Fitting a helical minibinder to a MarR family regulator

The site on this target, a DNA-binding MarR family transcriptional regulator from Actinomycetes, posed a problem of mixed chemistry. Acidic and basic side chains lay close together along one helix, interspersed with nonpolar groups and flanked by loops and strands. A binder had to cover this surface while compensating any charge that it removed from water.

The target sequence was: MTTRAKAEERSVTGLDDRGGSPLRARTAYRLIKVGELMMRIAETALAPLGIRPRHFNVLATLAADATLSQQEVSRTLGIDPNVMVGLIDDLEKLGLARRERNPEDRRRHVIVLTDAGQDLLREGYRRVAKAEAQIFAPLSEAERATLDSATETLLGGYEGQPLC

The starting design, a 68-residue minibinder, was: RKLYQIRMIIRIYIEPTILITKATIRRAIFRIRNGENEEEVKEEARERIKRVIKEDIEEAIEEIKEVL

The two are predicted to dock like this:
């Protein structure tokens, strides 16, 4: 009790007052660093398939909803519309997606996964999941379950919250 | 040890299989609603789902054999 109380006091006030103490002691900092590691691992895992994580995320988004326009994909991923044009162009050149006219409004397009796009998404998912499993290997099963639950709780707590 | 590894292999293959199966069904519904021939669309969707499931199960089995 006393040792924990002193650690909590030092953690809150010492870091705020002094700054620059070991950032590794902060959970938020470690989460950022793990997230950066996950992104590098995803880049490495997807490189043999000729795509980047943003391409993969577009493919996954299209798989989750088959009727999205380019604008809707851009909004879902929070990606600038001009960047999204380039991403979808890349995917079309690779034969992984195509633009189709919306039958109900021919001035609009929906973005459709091709069979090759679905196949590549499945392979990409497998490669990324295997790479992630290697990162998580030092964790016990209980720790992994706690991490899954905790991250889900944190993200759920901020979904539906108004923007600041 | 081996049981845990086998569970992870199954999860790695099954999650994208389910995603693509759902995507195929949603796409088929969209095509039918927009006037494509219902029987042709259903047959194409069925054949794709069967192929995807078969391929992913076969690959998972091969990975599991490597663990055993």
């Amino acid at each position: 009790m006393t040792t924990r109380a002193k650690a909590e006091e030092r953690s809150v006030t010492g870091l705020d007052d002094r700054g620059g103490s070991p950032l590794r002691a902060r959970t938020a900092y470690r989460l950022i660093k793990v997230g950066e590691l996950m992104m590098r691992i995803a880049e490495t895992a997807l490189a043999p398939l000729g795509i980047r994580p943003r391409h993969f995320n577009v493919l996954a988004t299209l798989a989750a909803d088959a009727t999205l326009s380019q604008q809707e994909v851009s909004r879902t991923l929070g990606i600038d519309p001009n960047v999204m044009v380039g991403l979808i162009d890349d995917l079309e050149k690779l034969g992984l997606a195509r633009r189709e006219r919306n039958p109900e409004d021919r001035r609009r397009h929906v973005i459709v996964l091709t069979d090759a796009g679905q196949d590549l998404l499945r392979e990409g998912y497998r490669r990324v999941a295997k790479a992630e499993a290697q990162i998580f290997a030092p964790l016990s099963e209980a720790e992994r379950a706690t991490l899954d639950s905790a991250t889900e709780t944190l993200l759920g707590g901020y979904e539906g919250q108004p923007l600041c | 040890r081996k049981l845990y590894q086998i569970r992870m292999i199954i999860r790695i293959y099954i999650e994208p299989t389910i995603l693509i199966t759902k995507a195929t069904i949603r796409r088929a519904i969209f095509r039918i609603r927009n006037g494509e021939n219902e029987e042709e669309v259903k047959e194409e969707a069925r054949e794709r789902i069967k192929r995807v499931i078969k391929e992913d199960i076969e690959e998972a089995i091969e990975e599991i054999k490597e663990v055993l």

Helix 1 of the binder ran across the site, while helix 2 faced the charged stretch from target D115 to K130. Each candidate was made by mutating the running best, initially the starting design, and was compared with it. All structures and binding changes were computational predictions, not measurements.

The first candidate carried T24I/E47A. In the binder, T24 on helix 1 only grazed target Q118, and E47 on helix 2 had no consistent partner. Computed binding went up, and this became the running best. I24 still only grazed Q118 and A47 made no lasting contact, so the interface did not explain the gain, and neither mutation could be credited alone.

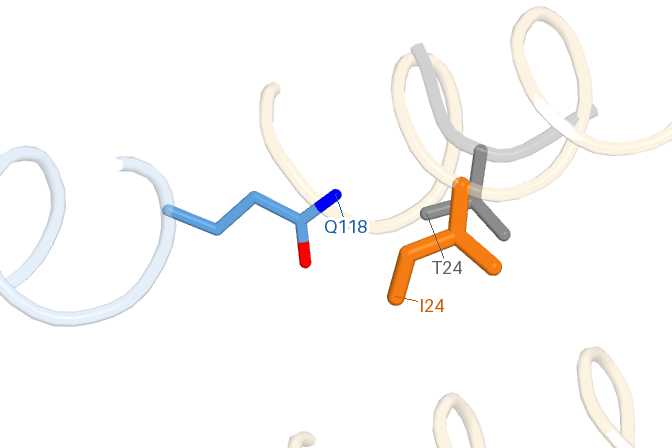
T24I beside target Q118, with the old side chain in gray, the new one in orange and target residues in blue. Each close-up shows one of several predicted models, with close polar atoms joined by dashes; the discussion ignores those that don't recur across predictions.

D56N replaced a helix 2 aspartate that formed salt bridges with target R122 and R126. Computed binding went down steeply. The asparagine merely brushed R126. Because the two side chains are nearly the same size, the loss pointed to the negative charge as the feature that suited this arginine pair.

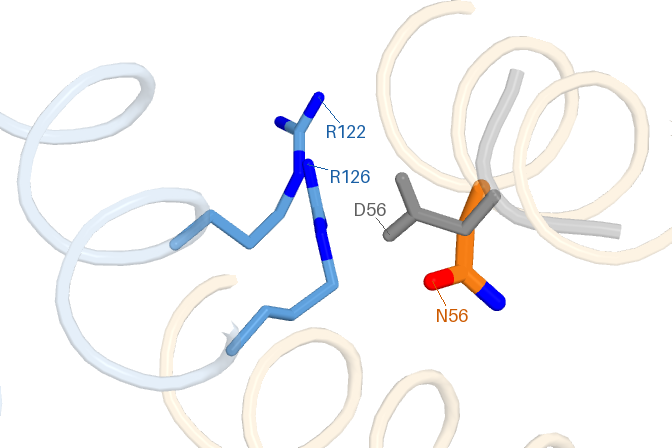
D56N with target R122 and R126.

R48H altered another helix 2 position. The arginine formed salt bridges with target D115 and D119 and hydrogen bonds with Q118 and the D115 backbone, despite lying near the like-charged R122. The result was a large drop in computed binding. Histidine rested against D115 and Q118 and hydrogen-bonded to D119, but its salt bridges were gone, and binder L19 lost its nonpolar contacts. A shorter, mostly neutral ring was probably a poor partner for the aspartates.

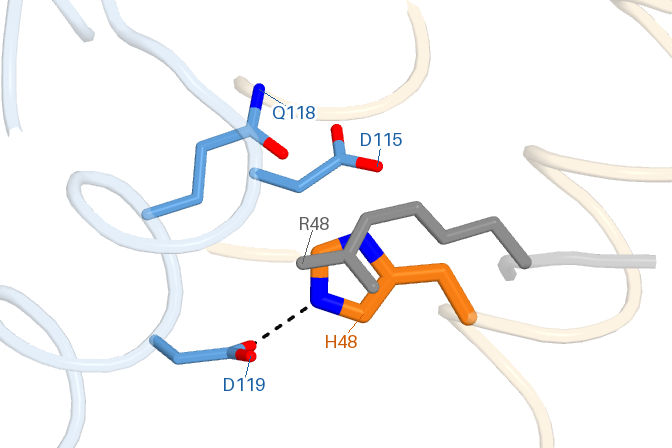
R48H with target D115, Q118 and D119.

In R26I/R48H, the same histidine was combined with a change on helix 1, where R26 hydrogen-bonded to the backbone of target A63 and A64. Computed binding again fell far below the running best. The model could not place the binder reliably. Isoleucine cannot make side-chain hydrogen bonds, but R48H had been very costly alone, so the share due to R26I remained unknown.

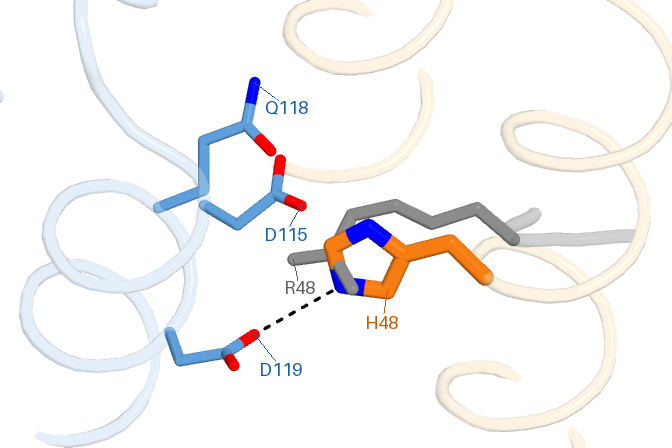
The R48H mutation of R26I/R48H, with target D115, Q118 and D119.

E15F/D56Q changed both helices. Binder E15 lay against target Y125 and hydrogen-bonded to it, while D56 paired with R122 and R126. Computed binding dropped sharply, and no dependable arrangement of the complex emerged. Glutamine lacks the charge of aspartate, which might suffice as an explanation given D56N; the effect of F15 could not be separated.

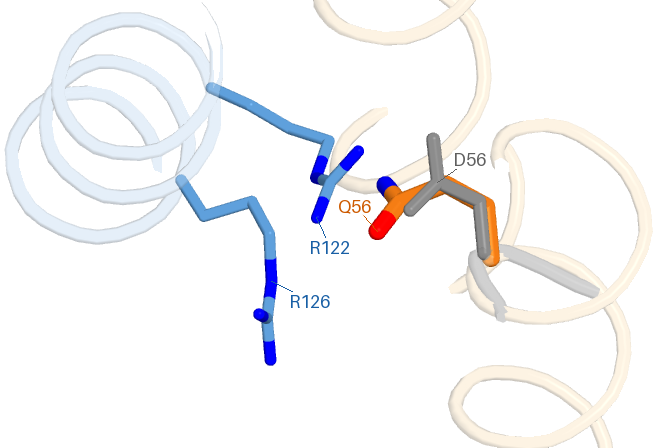
The D56Q mutation of E15F/D56Q, with target R122 and R126.

E55F/E63R exchanged helix 2 glutamates that formed salt bridges with target R122 and K130, respectively. This candidate lost a great deal of computed binding. Neither new side chain kept a stable contact with the target. Removing acids from opposite a basic surface, and adding a positive charge, was the likely cause, although the cost could not be divided between the mutations.

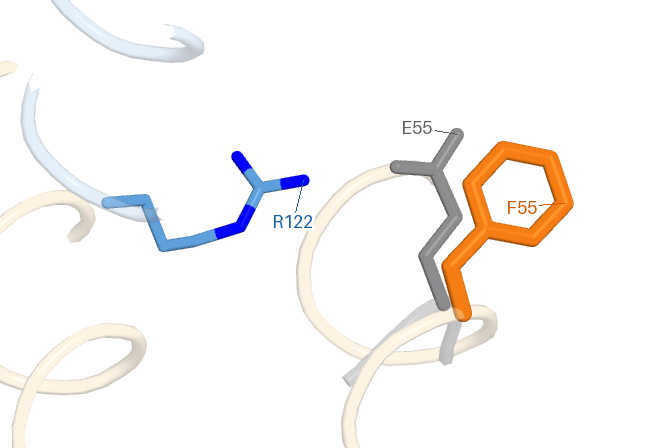
The E55F mutation of E55F/E63R, with target R122.

V52W enlarged a helix 2 residue that sat against target R122. Computed binding went down. The tryptophan touched both R122 and D119 and hydrogen-bonded to the latter, but binder R48 lost its bond to the D115 backbone and E63 lost its salt bridge to K130. The bulky ring may have shifted the helix, gaining local contacts at the expense of established ones.

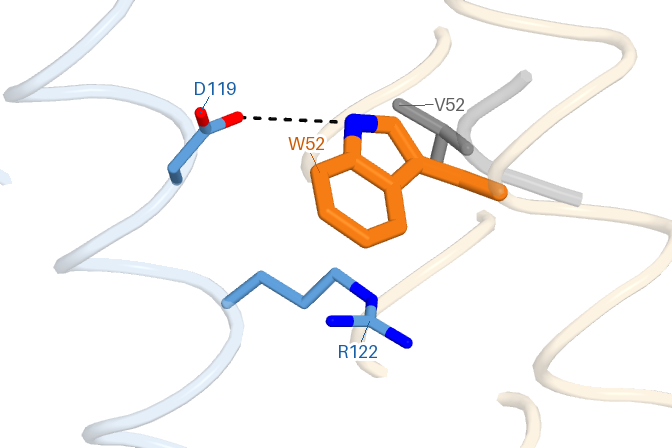
V52W with target D119 and R122.

R48E/D56L reversed the binder charge facing target D115 and D119 and removed the one facing R122 and R126. A severe fall in computed binding followed, with no trustworthy placement of the binder. Glutamate would be expected to repel the aspartates, and leucine could not neutralize the arginines. Both explanations agreed with the earlier single mutations, but this pair isolated neither.

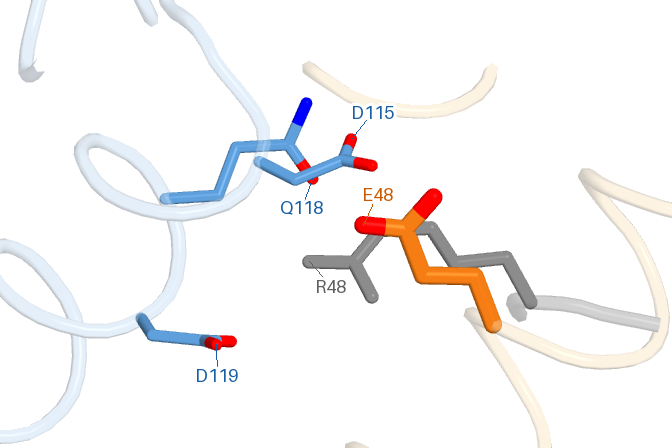
The R48E mutation of R48E/D56L, with target D115, Q118 and D119.

E63K changed only the helix 2 glutamate paired with target K130. Computed binding declined. The lysine found no regular partner, and although binder M8 gained contact with target A133, binder Y4 lost contact with E141. As with the earlier arginine, a positive side chain here presumably forfeited the attraction to K130.

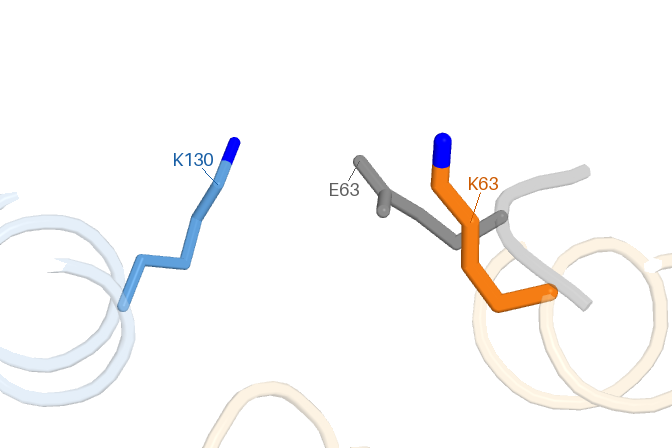
E63K with target K130.

P16D replaced a helix 1 proline nestled against target R122, Y125 and R126. Computed binding went down by a wide margin, and the model settled on no credible complex. The nearby arginines might have seemed to invite an acid, but burying a carboxylate against their aliphatic stems and the tyrosine ring probably cost more than charge pairing could repay.

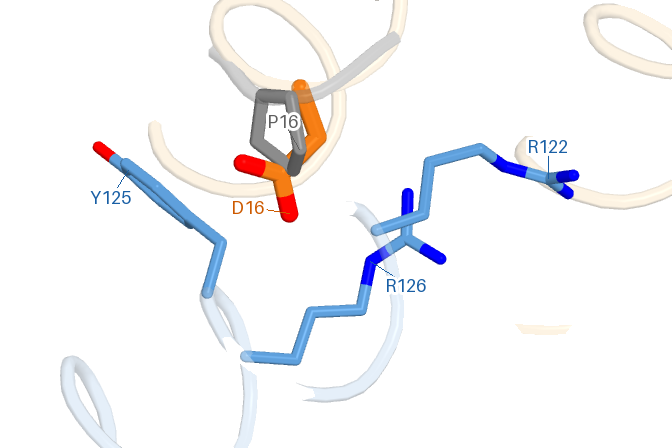
P16D laid onto the earlier design's pose, with target R122, Y125 and R126.

R27Y lay on helix 1 opposite the target's strands, where the arginine formed a salt bridge with E100, leaned on V112 and approached the like-charged R98. The mutation lowered computed binding. Tyrosine kept the V112 contact and hydrogen-bonded to R98 and E100, while binder L19 lost touch with target L121. Relief of the repulsion apparently did not make up for the lost salt bridge and altered packing.

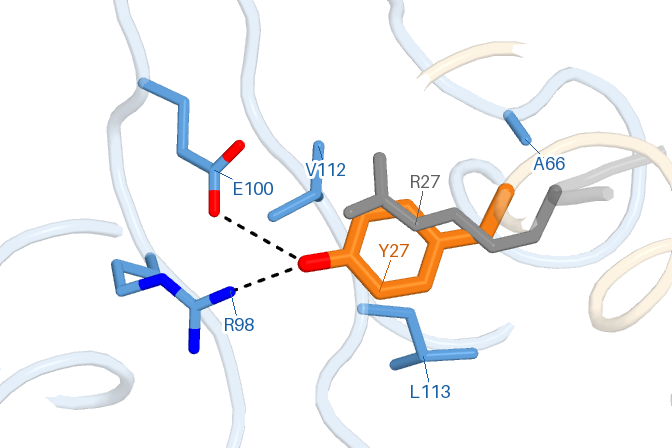
R27Y with target A66, R98, E100, V112 and L113.

L19M exchanged one nonpolar residue for another on helix 1, where leucine contacted target A63 and L121. Computed binding rose, and the mutation joined T24I/E47A in the running best. Methionine retained L121 but not A63, and binder F30 gained contact with target T67. The flexible, unbranched chain may have let the helix settle better, although the contacts gave no decisive explanation.

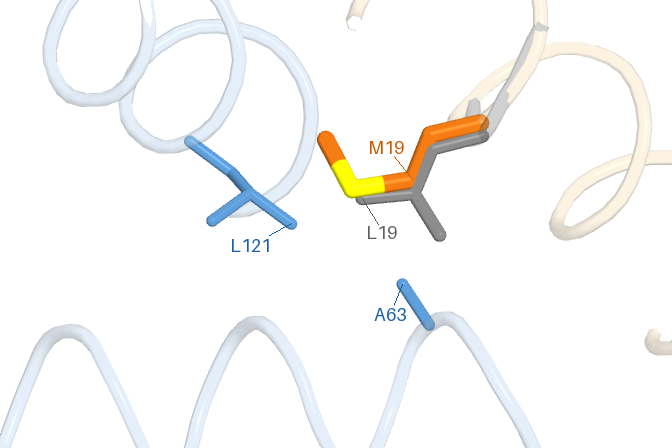
L19M with target A63 and L121.

R48Y placed tyrosine at the binder position that paired with target D115 and D119 and hydrogen-bonded to Q118. Computed binding was much lower. Tyrosine kept the hydrogen bond to the D115 backbone, formed one with D119 and lay against D115 and Q118. As with histidine, hydrogen bonding and surface contact seemed unable to substitute for a positive charge.

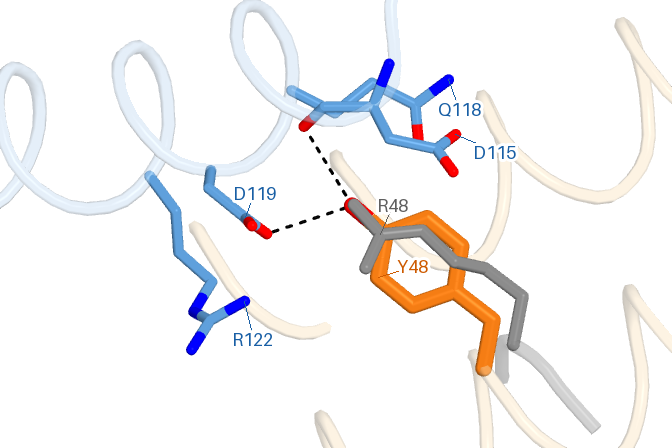
R48Y with target D115, Q118, D119 and R122.

F30T shortened a side chain late in helix 1 that rested on target T67, P103 and V110. This brought computed binding down. Threonine made only glancing contact with A66 and T67, suggesting that the large nonpolar ring had been needed to span these loop and strand residues.

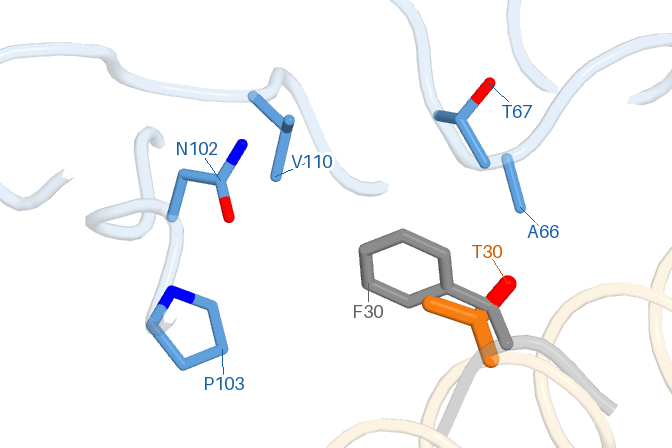
F30T with target A66, T67, N102, P103 and V110.

P16A substituted alanine for the binder proline lying against target R122, Y125 and R126. Computed binding went up, and the mutation was carried into the running best. Alanine contacted Y125 and R126; elsewhere, binder M8 reached target A133 and D56 drew against R122, while binder Y13 and T17 lost hydrogen bonds to R126. Unlike aspartate, alanine kept this position nonpolar, and it probably suited the middle of a helix better than proline.

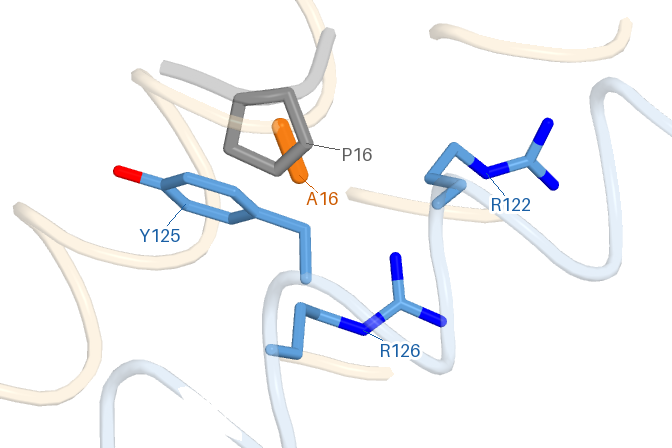
P16A with target R122, Y125 and R126.

M19D introduced an acid where the binder methionine now lay against target L121 and Y125. Computed binding fell heavily, and the binder's position could no longer be predicted with confidence. Leucine and methionine had both been accommodated, so the likely penalty was that of pressing a short, charged group into a hydrophobic patch.

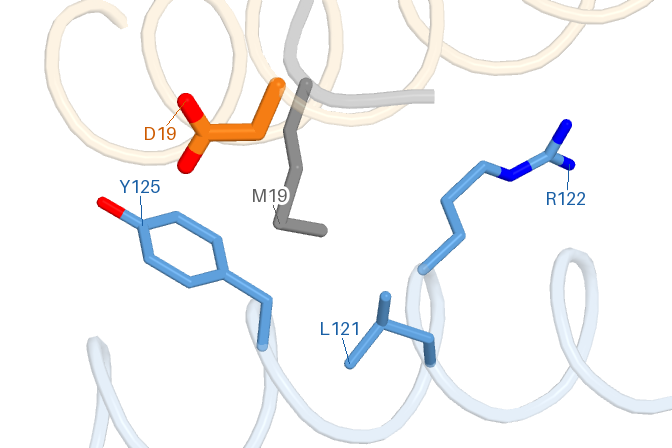
M19D with target L121, R122 and Y125.

R48W put tryptophan in place of the binder arginine that engaged target D115, Q118 and D119. Computed binding went far down, leaving no reliable model of the complex. Like histidine and tyrosine, tryptophan could not supply a full positive charge to the aspartates, and its bulk may have added to the difficulty.

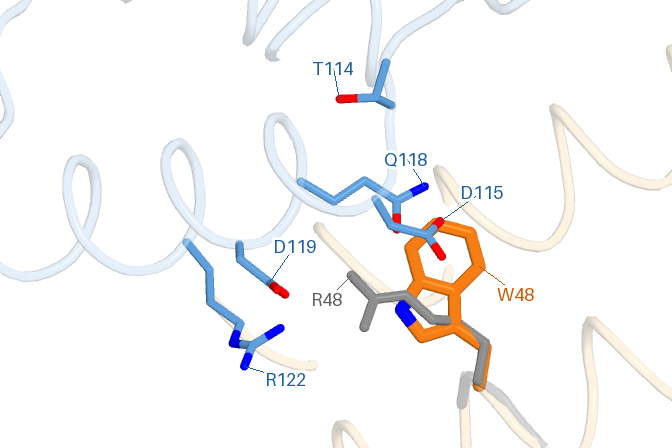
R48W laid onto the earlier design's pose, with target T114, D115, Q118, D119 and R122.

The best design overall carried P16A/L19M/T24I/E47A. Its computed binding was far above that of the starting design, and its interface was predicted with confidence.

Its sequence was: RKLYQIRMIIRIYIEATIMITKAIIRRAIFRIRNGENEEEVKEEARARIKRVIKEDIEEAIEEIKEVL

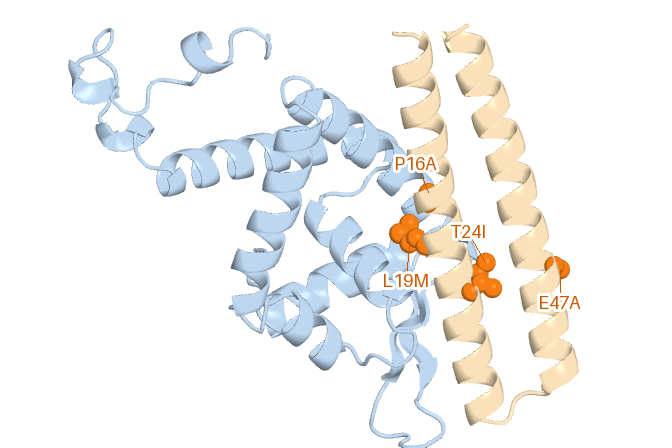
The whole final complex, with the target in pale blue, the binder in pale orange and the side chains that differ from the start as orange spheres.

Taken together, the predictions favored a nonpolar center on binder helix 1, with a small alanine at position 16 against target Y125 and R126, and methionine at 19 against L121 and Y125. Farther along, they favored a large ring at 30 over target T67 and V110, and arginine at 27 beside E100. Binder I12, E15, I20 and R26 also contacted the target, but were never varied alone. On helix 2, the predictions favored complementary charges: arginine at 48 for target D115 and D119, aspartate at 56 for R122 and R126, and glutamate at 63 for K130. Binder E55 also paired with R122, although its contribution was not isolated, and a compact valine suited position 52. The changes to avoid, by the same predictions, were acids at 16 or 19, a small polar residue at 30, a bulky ring at 52, and loss or reversal of the paired charges, even when the replacement offered new hydrogen bonds.